Biochemist: The target is an alphaproteobacterial acetolactate synthase, possibly just one domain: MALPSGRLVTFHDSIRDDAGETLRFRFLEPDLGMVVEFVPYASLEADMRFLCEIYALDRLDGAASTQIFISISDRPVEFGTQDPDAAQVFEAYRPEDGACIWEGF

The starting nanobody, numbered sequentially along its chain, is: EVQLVESGGGLVQAGGSLGLSCSASGLISVALFSGWYRQAPGKQREFVARINRRGGTYYADTVKGRFTISRDNAKNTVYLQMNSLKPEDTAVYYCSSTYTANYDYWGQGTLVTVSS

The two are predicted to dock like this:
Amino acid sequence: MALPSGRLVTFHDSIRDDAGETLRFRFLEPDLGMVVEFVPYASLEADMRFLCEIYALDRLDGAASTQIFISISDRPVEFGTQDPDAAQVFEAYRPEDGACIWEGF
Amino acid sequence: EVQLVESGGGLVQAGGSLGLSCSASGLISVALFSGWYRQAPGKQREFVARINRRGGTYYADTVKGRFTISRDNAKNTVYLQMNSLKPEDTAVYYCSSTYTANYDYWGQGTLVTVSS
């Protein structure tokens, strides 16, 4: 997928919390470790907001989810584990009237 | 490694107040989000309140104006002040904390019973 910044990401997976509250969409960008050193955070947040609005909002399961996590990582990480060498950015949004409202600020 | 422990649950009469605490141990940094959830018998767990790293808060509609979430970063503790309690607030209350997109920590729960 092409981001507004011109960078490319691939969808990895989605994780639904057992409580149904949070839906996570996890993306991959192998060069992310270099990207975060040179790209302003506002640009990273805008790209993640784009992924929320264009990708995630159409994939809500009809549940009353009030939180969406968007993450970009340089490598796949198994959910429930930690990898201190993995580069990652992530943000949280609240779906509201066809938009993603930034919550993580 | 990180453990969350809730405290402050108990029995209270309708209209009363109760304060819950969630202490984190094994932690070096501030969570991106901390939150409270509740589960009544036979029901799905539901969202109650969350607080972000910068102190921004969000509440379920059913508790707005009655419940207040707050955090003390020096003590690694998150609080839920519950006022004007109703019988329908009876549930096991769980705290959670998020440090990465790959894992959430959960406490064991504390029971709140609101009698009519």

Where does it sit?

Structural biologist: On a target sheet carrying R24, R26, Q67, F69, Q88 and F90, and on loops around G80 and E103. Every structure and binding effect here is a computational prediction, not a measurement. Each candidate is compared with the parent, the best design so far.

Biochemist: Take L32F in CDR1 with N102D in CDR3. L32 touches target F90, and N102 hydrogen-bonds to target R26. How does affinity change?

Structural biologist: Predicted affinity rises sharply, making this the parent. F32 spreads across target F69, F90, E91, A92 and G104, while D102 forms a salt bridge with R26 and a hydrogen bond with Q88. Both greater burial and charge pairing could contribute.

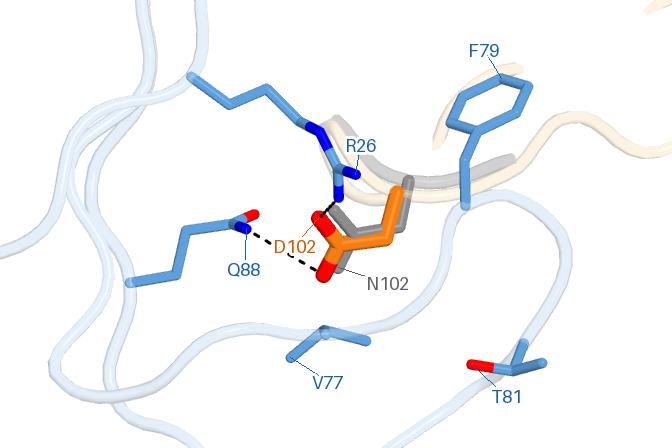
N102D beside target R26 and Q88, with the old side chain gray, the new orange and target residues blue. Dashes in these pictures mark polar contacts in a single prediction; the discussion ignores those that don't recur across predictions.

Biochemist: In CDR2, R50 makes salt bridges with target E21 and E103, and Y58 lies against target T66 and R94. Do R50K and Y58T weaken or strengthen the grip?

Structural biologist: They weaken it greatly in the model. K50 loses both bridges, and T58 has no lasting contact. Keeping the positive charge apparently isn't enough here.

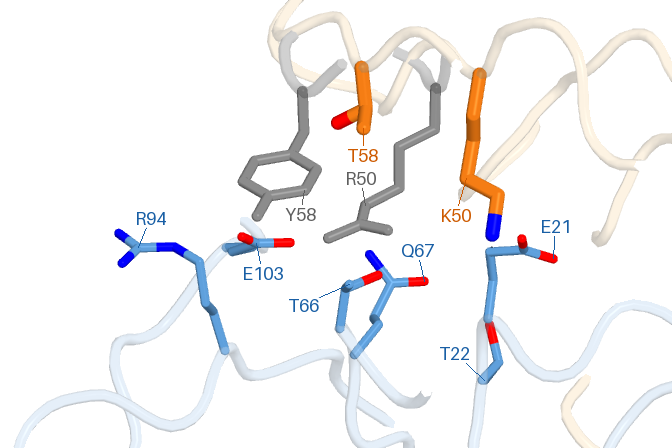
R50K and Y58T near target E21, R94 and E103.

Biochemist: In CDR3, Y99 grazes target F90 and D104 pairs with target R24. With Y99F and D104N, is the complex more or less stable?

Structural biologist: Less stable, as predicted. F99 remains peripheral, while N104 hydrogen-bonds to target D17, D18 and R24. Those neutral bonds may not repay the lost salt bridge.

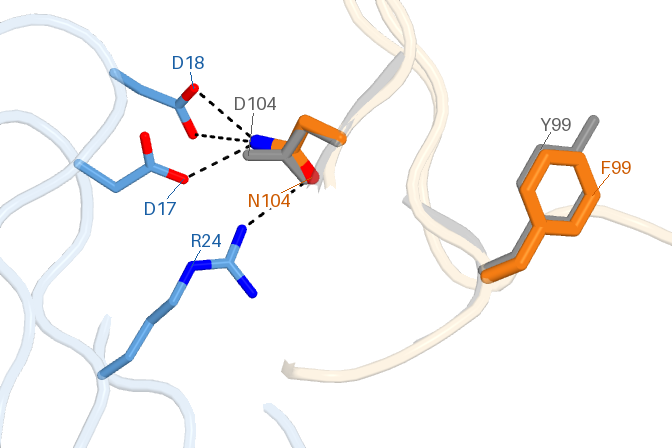
D104N and Y99F, with target D17, D18 and R24.

Biochemist: CDR1's F33 rests on target F69, A92, E103 and G104. What does F33E do to affinity?

Structural biologist: Predicted affinity rises, and E33 is carried forward. It hydrogen-bonds to target Q67, but gives up the ring's packing and approaches the like-charged E103, so contacts don't fully explain the gain.

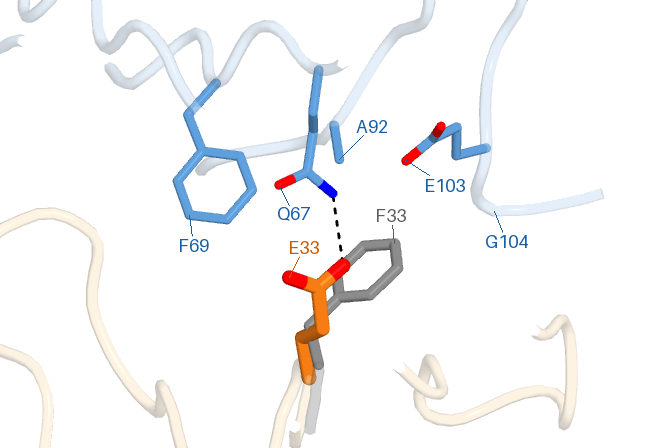
F33E near target Q67, F69 and E103.

Biochemist: R50 still bridges to target E21 and E103, and CDR3's Y103 lies on target G80 and Q82. How do R50P and Y103F affect the grip?

Structural biologist: The modelled grip is much weaker. F103 keeps its neighbors and adds target T81, but P50 trades its bridges for contact with target F105. Proline may also distort the binder's strand.

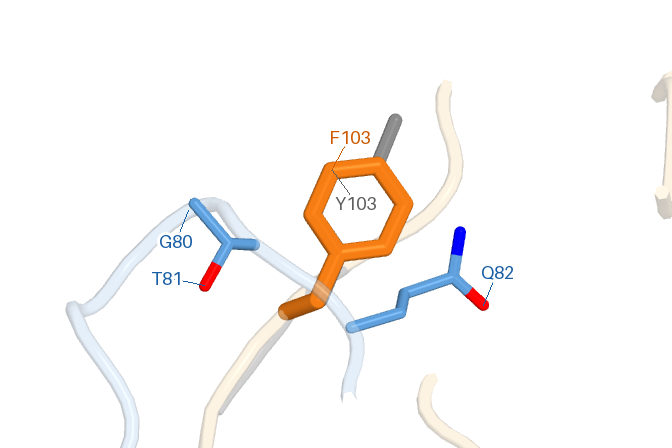
Y103F beside target G80, T81 and Q82.

Biochemist: E33 bonds to target Q67, A101's backbone to target R24 and Q88, and D102 to target R26. Is the complex stabler with E33D, A101Q and D102T?

Structural biologist: It's predicted to be far less stable, with no trustworthy pose. Losing D102's charge is one possible cause among three mutations.

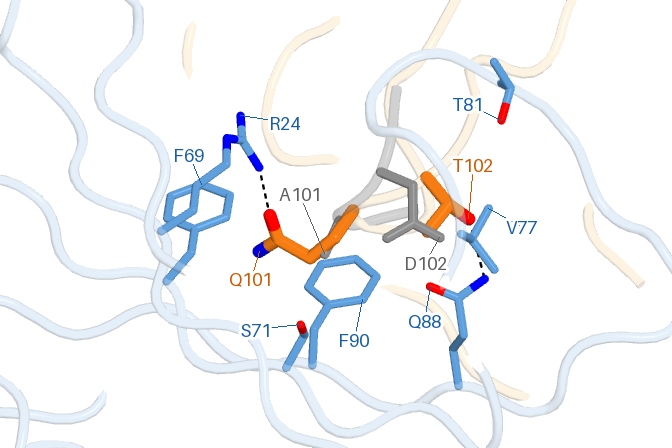
D102T and A101Q near target R24, Q88 and F90.

Biochemist: F32 covers target F69 and F90, Y58 bonds to target R94, and Y103 meets target G80 and Q82. Describe affinity after F32V, Y58N and Y103R.

Structural biologist: Predicted affinity falls. V32 leaves its patch for target F105, N58 only brushes target E103, and R103 keeps just G80. Removing three aromatic rings probably costs packing.

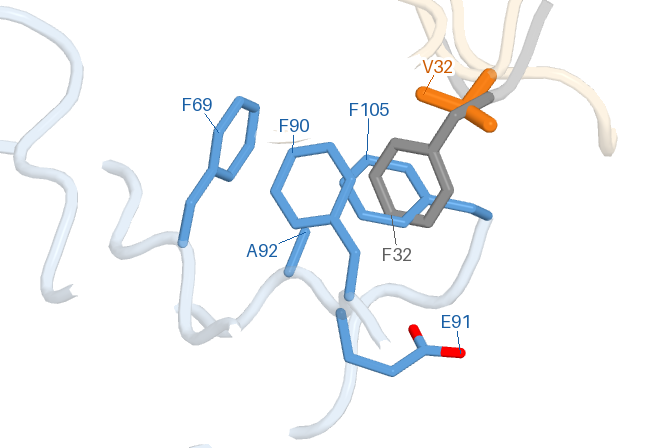
F32V with target F69, F90 and F105.

Biochemist: Does Y103F alone, at that G80 and Q82 contact, alter the grip?

Structural biologist: The predicted grip is essentially unchanged, so the parent stays. F103 keeps both contacts, suggesting the hydroxyl is dispensable and R50P caused the earlier loss.

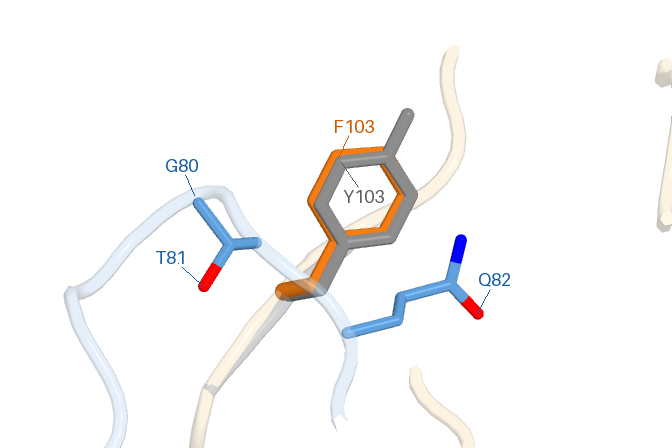
Y103F against target G80, T81 and Q82.

Biochemist: F32L, R50Y and Y99F change the residues on target F69, E21 and the edge of F90, respectively. More or less stable?

Structural biologist: Far less stable, computationally, and the binder can't be placed reliably. A smaller residue at 32 and an uncharged one at 50 could both hurt.

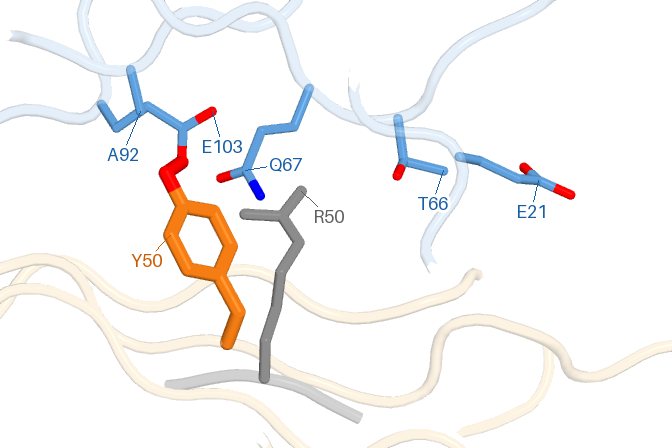
R50Y near target E21, Q67 and E103.

Biochemist: CDR2's R54 meets target G104 and F105, T100 skims the sheet, and A101 touches target F90. What happens to affinity with R54Y, T100Q and A101V?

Structural biologist: Predicted affinity falls steeply. Y54 loses its hydrogen bond to target G104, Q100 meets target Q82, and V101 reaches S71 but loses the backbone bonds to R24 and Q88. Valine's branching may sit badly in this loop.

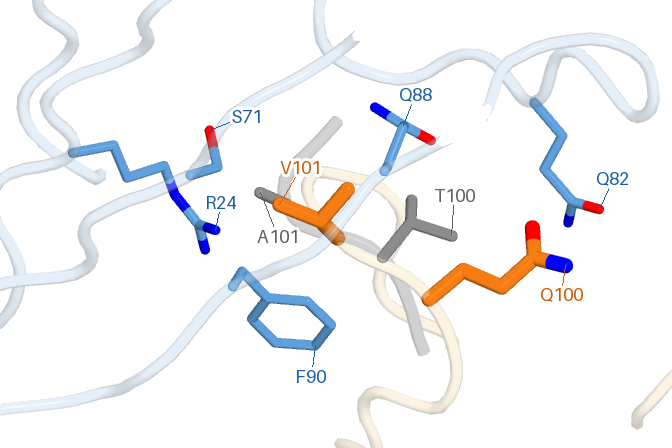
A101V and T100Q near target S71, Q82 and F90.

Biochemist: Y58 bonds to target R94, CDR3's T98 touches target F90, and D104 pairs with target R24. Do Y58R, T98G and D104L tighten or loosen the grip?

Structural biologist: They loosen the predicted grip greatly, leaving no dependable pose. Glycine removes a side chain and leucine a charge, but blame can't be assigned.

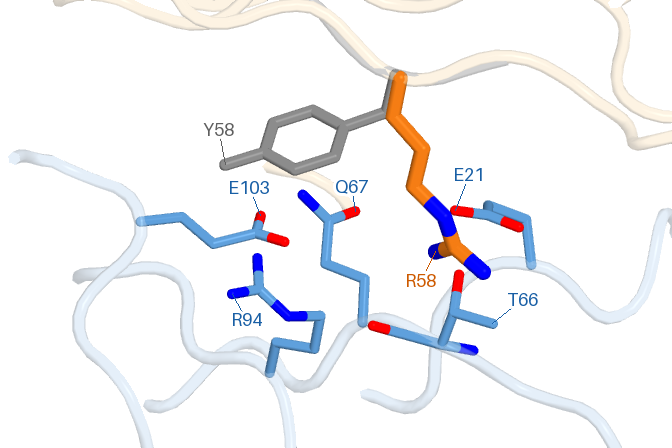
Y58R overlaid on the parent's pose, near target R94 and E103.

Biochemist: T100 makes little contact, D102 pairs with target R26, and Y105 bonds to target Q82. How stable is the complex with T100I, D102Y and Y105L?

Structural biologist: Much less stable, the model predicts, without settling on a pose. Tyrosine and leucine can't reproduce the original polar contacts, which may matter.

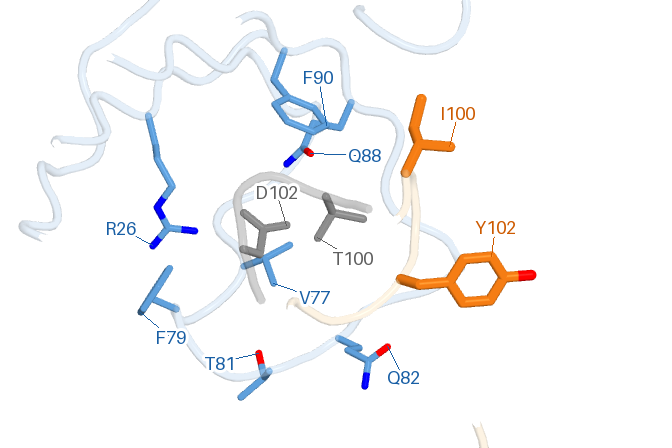
D102Y and T100I overlaid on the parent's pose, near target R26 and Q88.

Biochemist: R50 and D102 form salt bridges, and Y103 lies on target G80. Where does affinity go with R50T, D102N and Y103P?

Structural biologist: Predicted affinity plunges, and the placement is uncertain. Both charges disappear, and proline may strain CDR3.

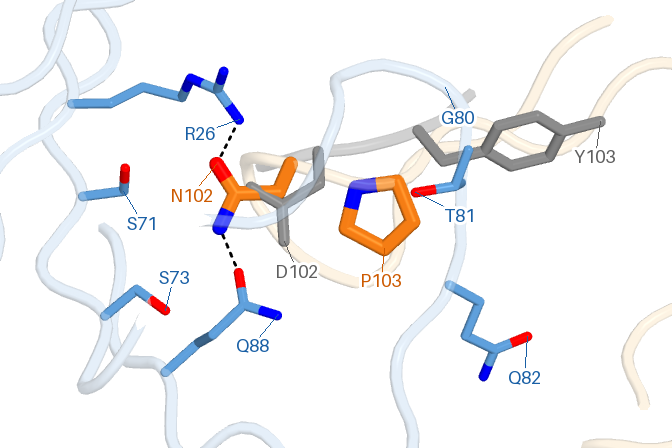
D102N and Y103P near target R26, G80 and Q82.

Biochemist: T98 touches target F90, and Y103 target G80 and Q82. Is the grip weaker or stronger with T98Q and Y103W?

Structural biologist: Far weaker in the prediction. The binder shifts, W103 moves onto target V77, T81, Q82 and D83, and Q98 hardly meets the phenylalanines. E33 loses its bond to target Q67, so the added bulk may displace useful contacts.

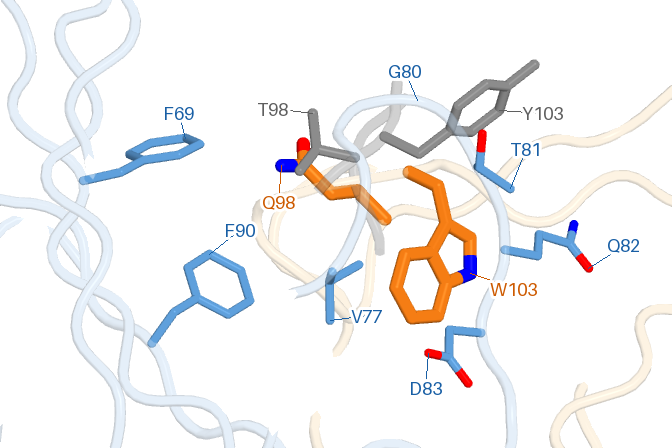
Y103W and T98Q with target F69, Q82 and F90.

Biochemist: T98Y, D102N and Y105N alter contacts with target F90, R26 and Q82. Do they stabilize or destabilize the complex?

Structural biologist: They're expected to destabilize it severely, and no convincing pose emerges. Crowding at 98 or neutralizing 102 could be responsible.

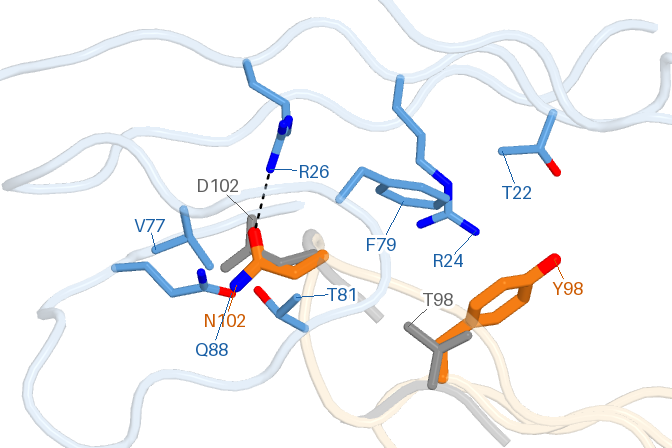
D102N and T98Y near target R24, R26 and Q88.

Biochemist: What does R50N alone do to affinity, given R50's contacts with target E21, Q67 and E103?

Structural biologist: Predicted affinity drops sharply. N50 only grazes Q67 and forms no salt bridges. Since lysine also fared poorly, albeit alongside another mutation, arginine's reach and flat guanidinium group may matter beyond charge.

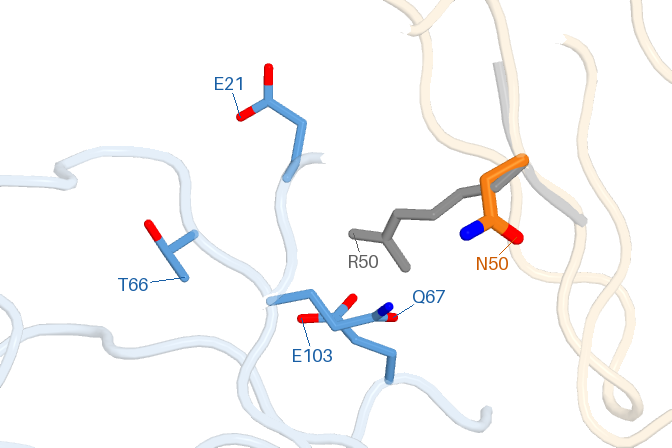
R50N near target E21, Q67 and E103.

Biochemist: D104 pairs with target R24. Does D104Y weaken or strengthen the grip?

Structural biologist: It weakens the computed grip. Y104 leans against R24, but packing seems a poor substitute for charge pairing, consistent with the D104N candidate.

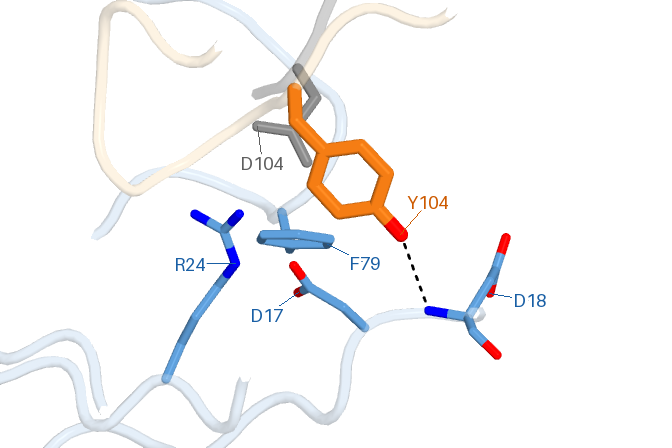
D104Y beside target D17, D18 and R24.

Biochemist: E33 bonds to target Q67, and CDR2's R53 forms a salt bridge with target E91. More or less stable with E33P and R53N?

Structural biologist: Far less stable, by prediction. P33 has no persistent partner, N53 turns to target F105, and F32 loses target F69, F90 and E91. Proline may reshape CDR1, though the lost bridge could also count.

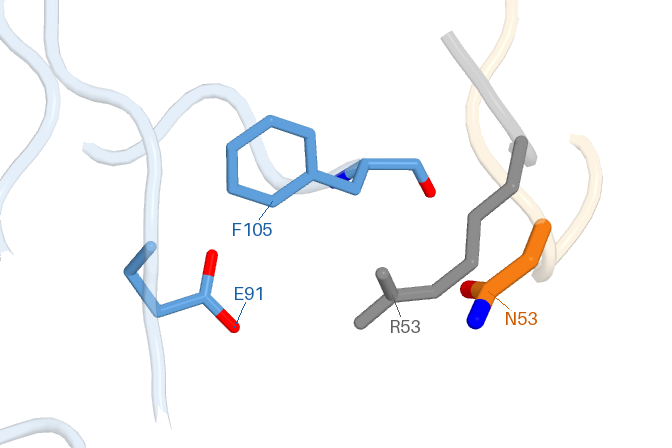
R53N with target E91 and F105.

Biochemist: Y58 meets target R94 and E103, while T98 and A101 touch target F90. How does affinity respond to Y58R, T98I and A101M?

Structural biologist: Predicted affinity rises, giving a new parent. R58 takes over R50's salt bridge to target E103, despite lying near the positive R94. I98 rests on target F69, and M101 keeps its backbone bonds while covering target R24, F69, S71, Q88 and F90. Flexible methionine plausibly fills this patch, but no mutation is isolated, and Y58R also appeared in a much poorer candidate.

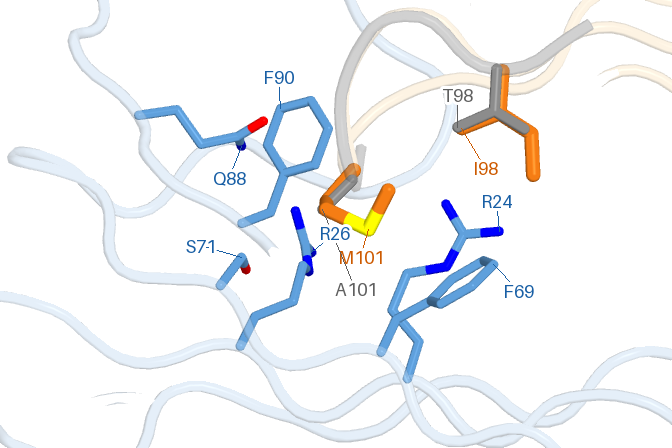
A101M and T98I near target F69, S71 and F90.

Biochemist: Which design is best overall?

Structural biologist: That one, carrying L32F, F33E, Y58R, T98I, A101M and N102D. It has a confidently modelled interface and is predicted to bind far better than the start: EVQLVESGGGLVQAGGSLGLSCSASGLISVAFESGWYRQAPGKQREFVARINRRGGTRYADTVKGRFTISRDNAKNTVYLQMNSLKPEDTAVYYCSSIYTMDYDYWGQGTLVTVSS

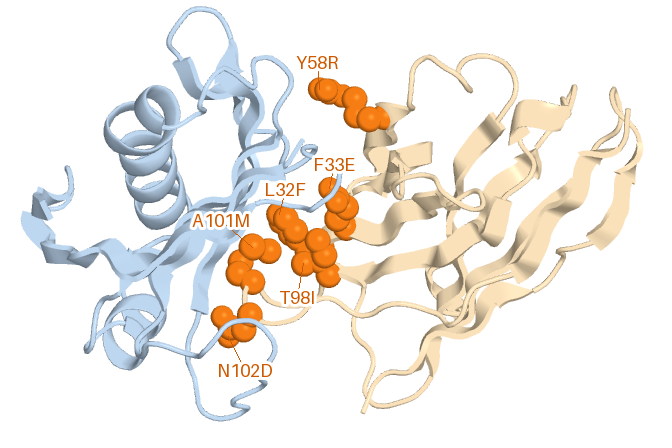
The whole final complex, with the target pale blue, the binder pale orange and side chains differing from the start as orange spheres.

Biochemist: What does this target want from a binder?

Structural biologist: The predictions favor hydrophobic cover over target F69 and F90, supplied by binder F32, I98 and M101. They favor aspartates at binder 102 and 104, facing target R26 and R24, and tyrosine or phenylalanine at binder 103 against the target's G80 loop. Binder E33 suits target Q67, and R58 can pair with target E103. Keep binder R50: every candidate replacing it fares far worse, although the best design shows it only packing against Q67.

Avoid neutralizing those aspartates or shrinking F32. Prolines at binder 33, 50 or 103, and glycine, glutamine or tyrosine at 98, also look unfavorable, though each appears only alongside other mutations.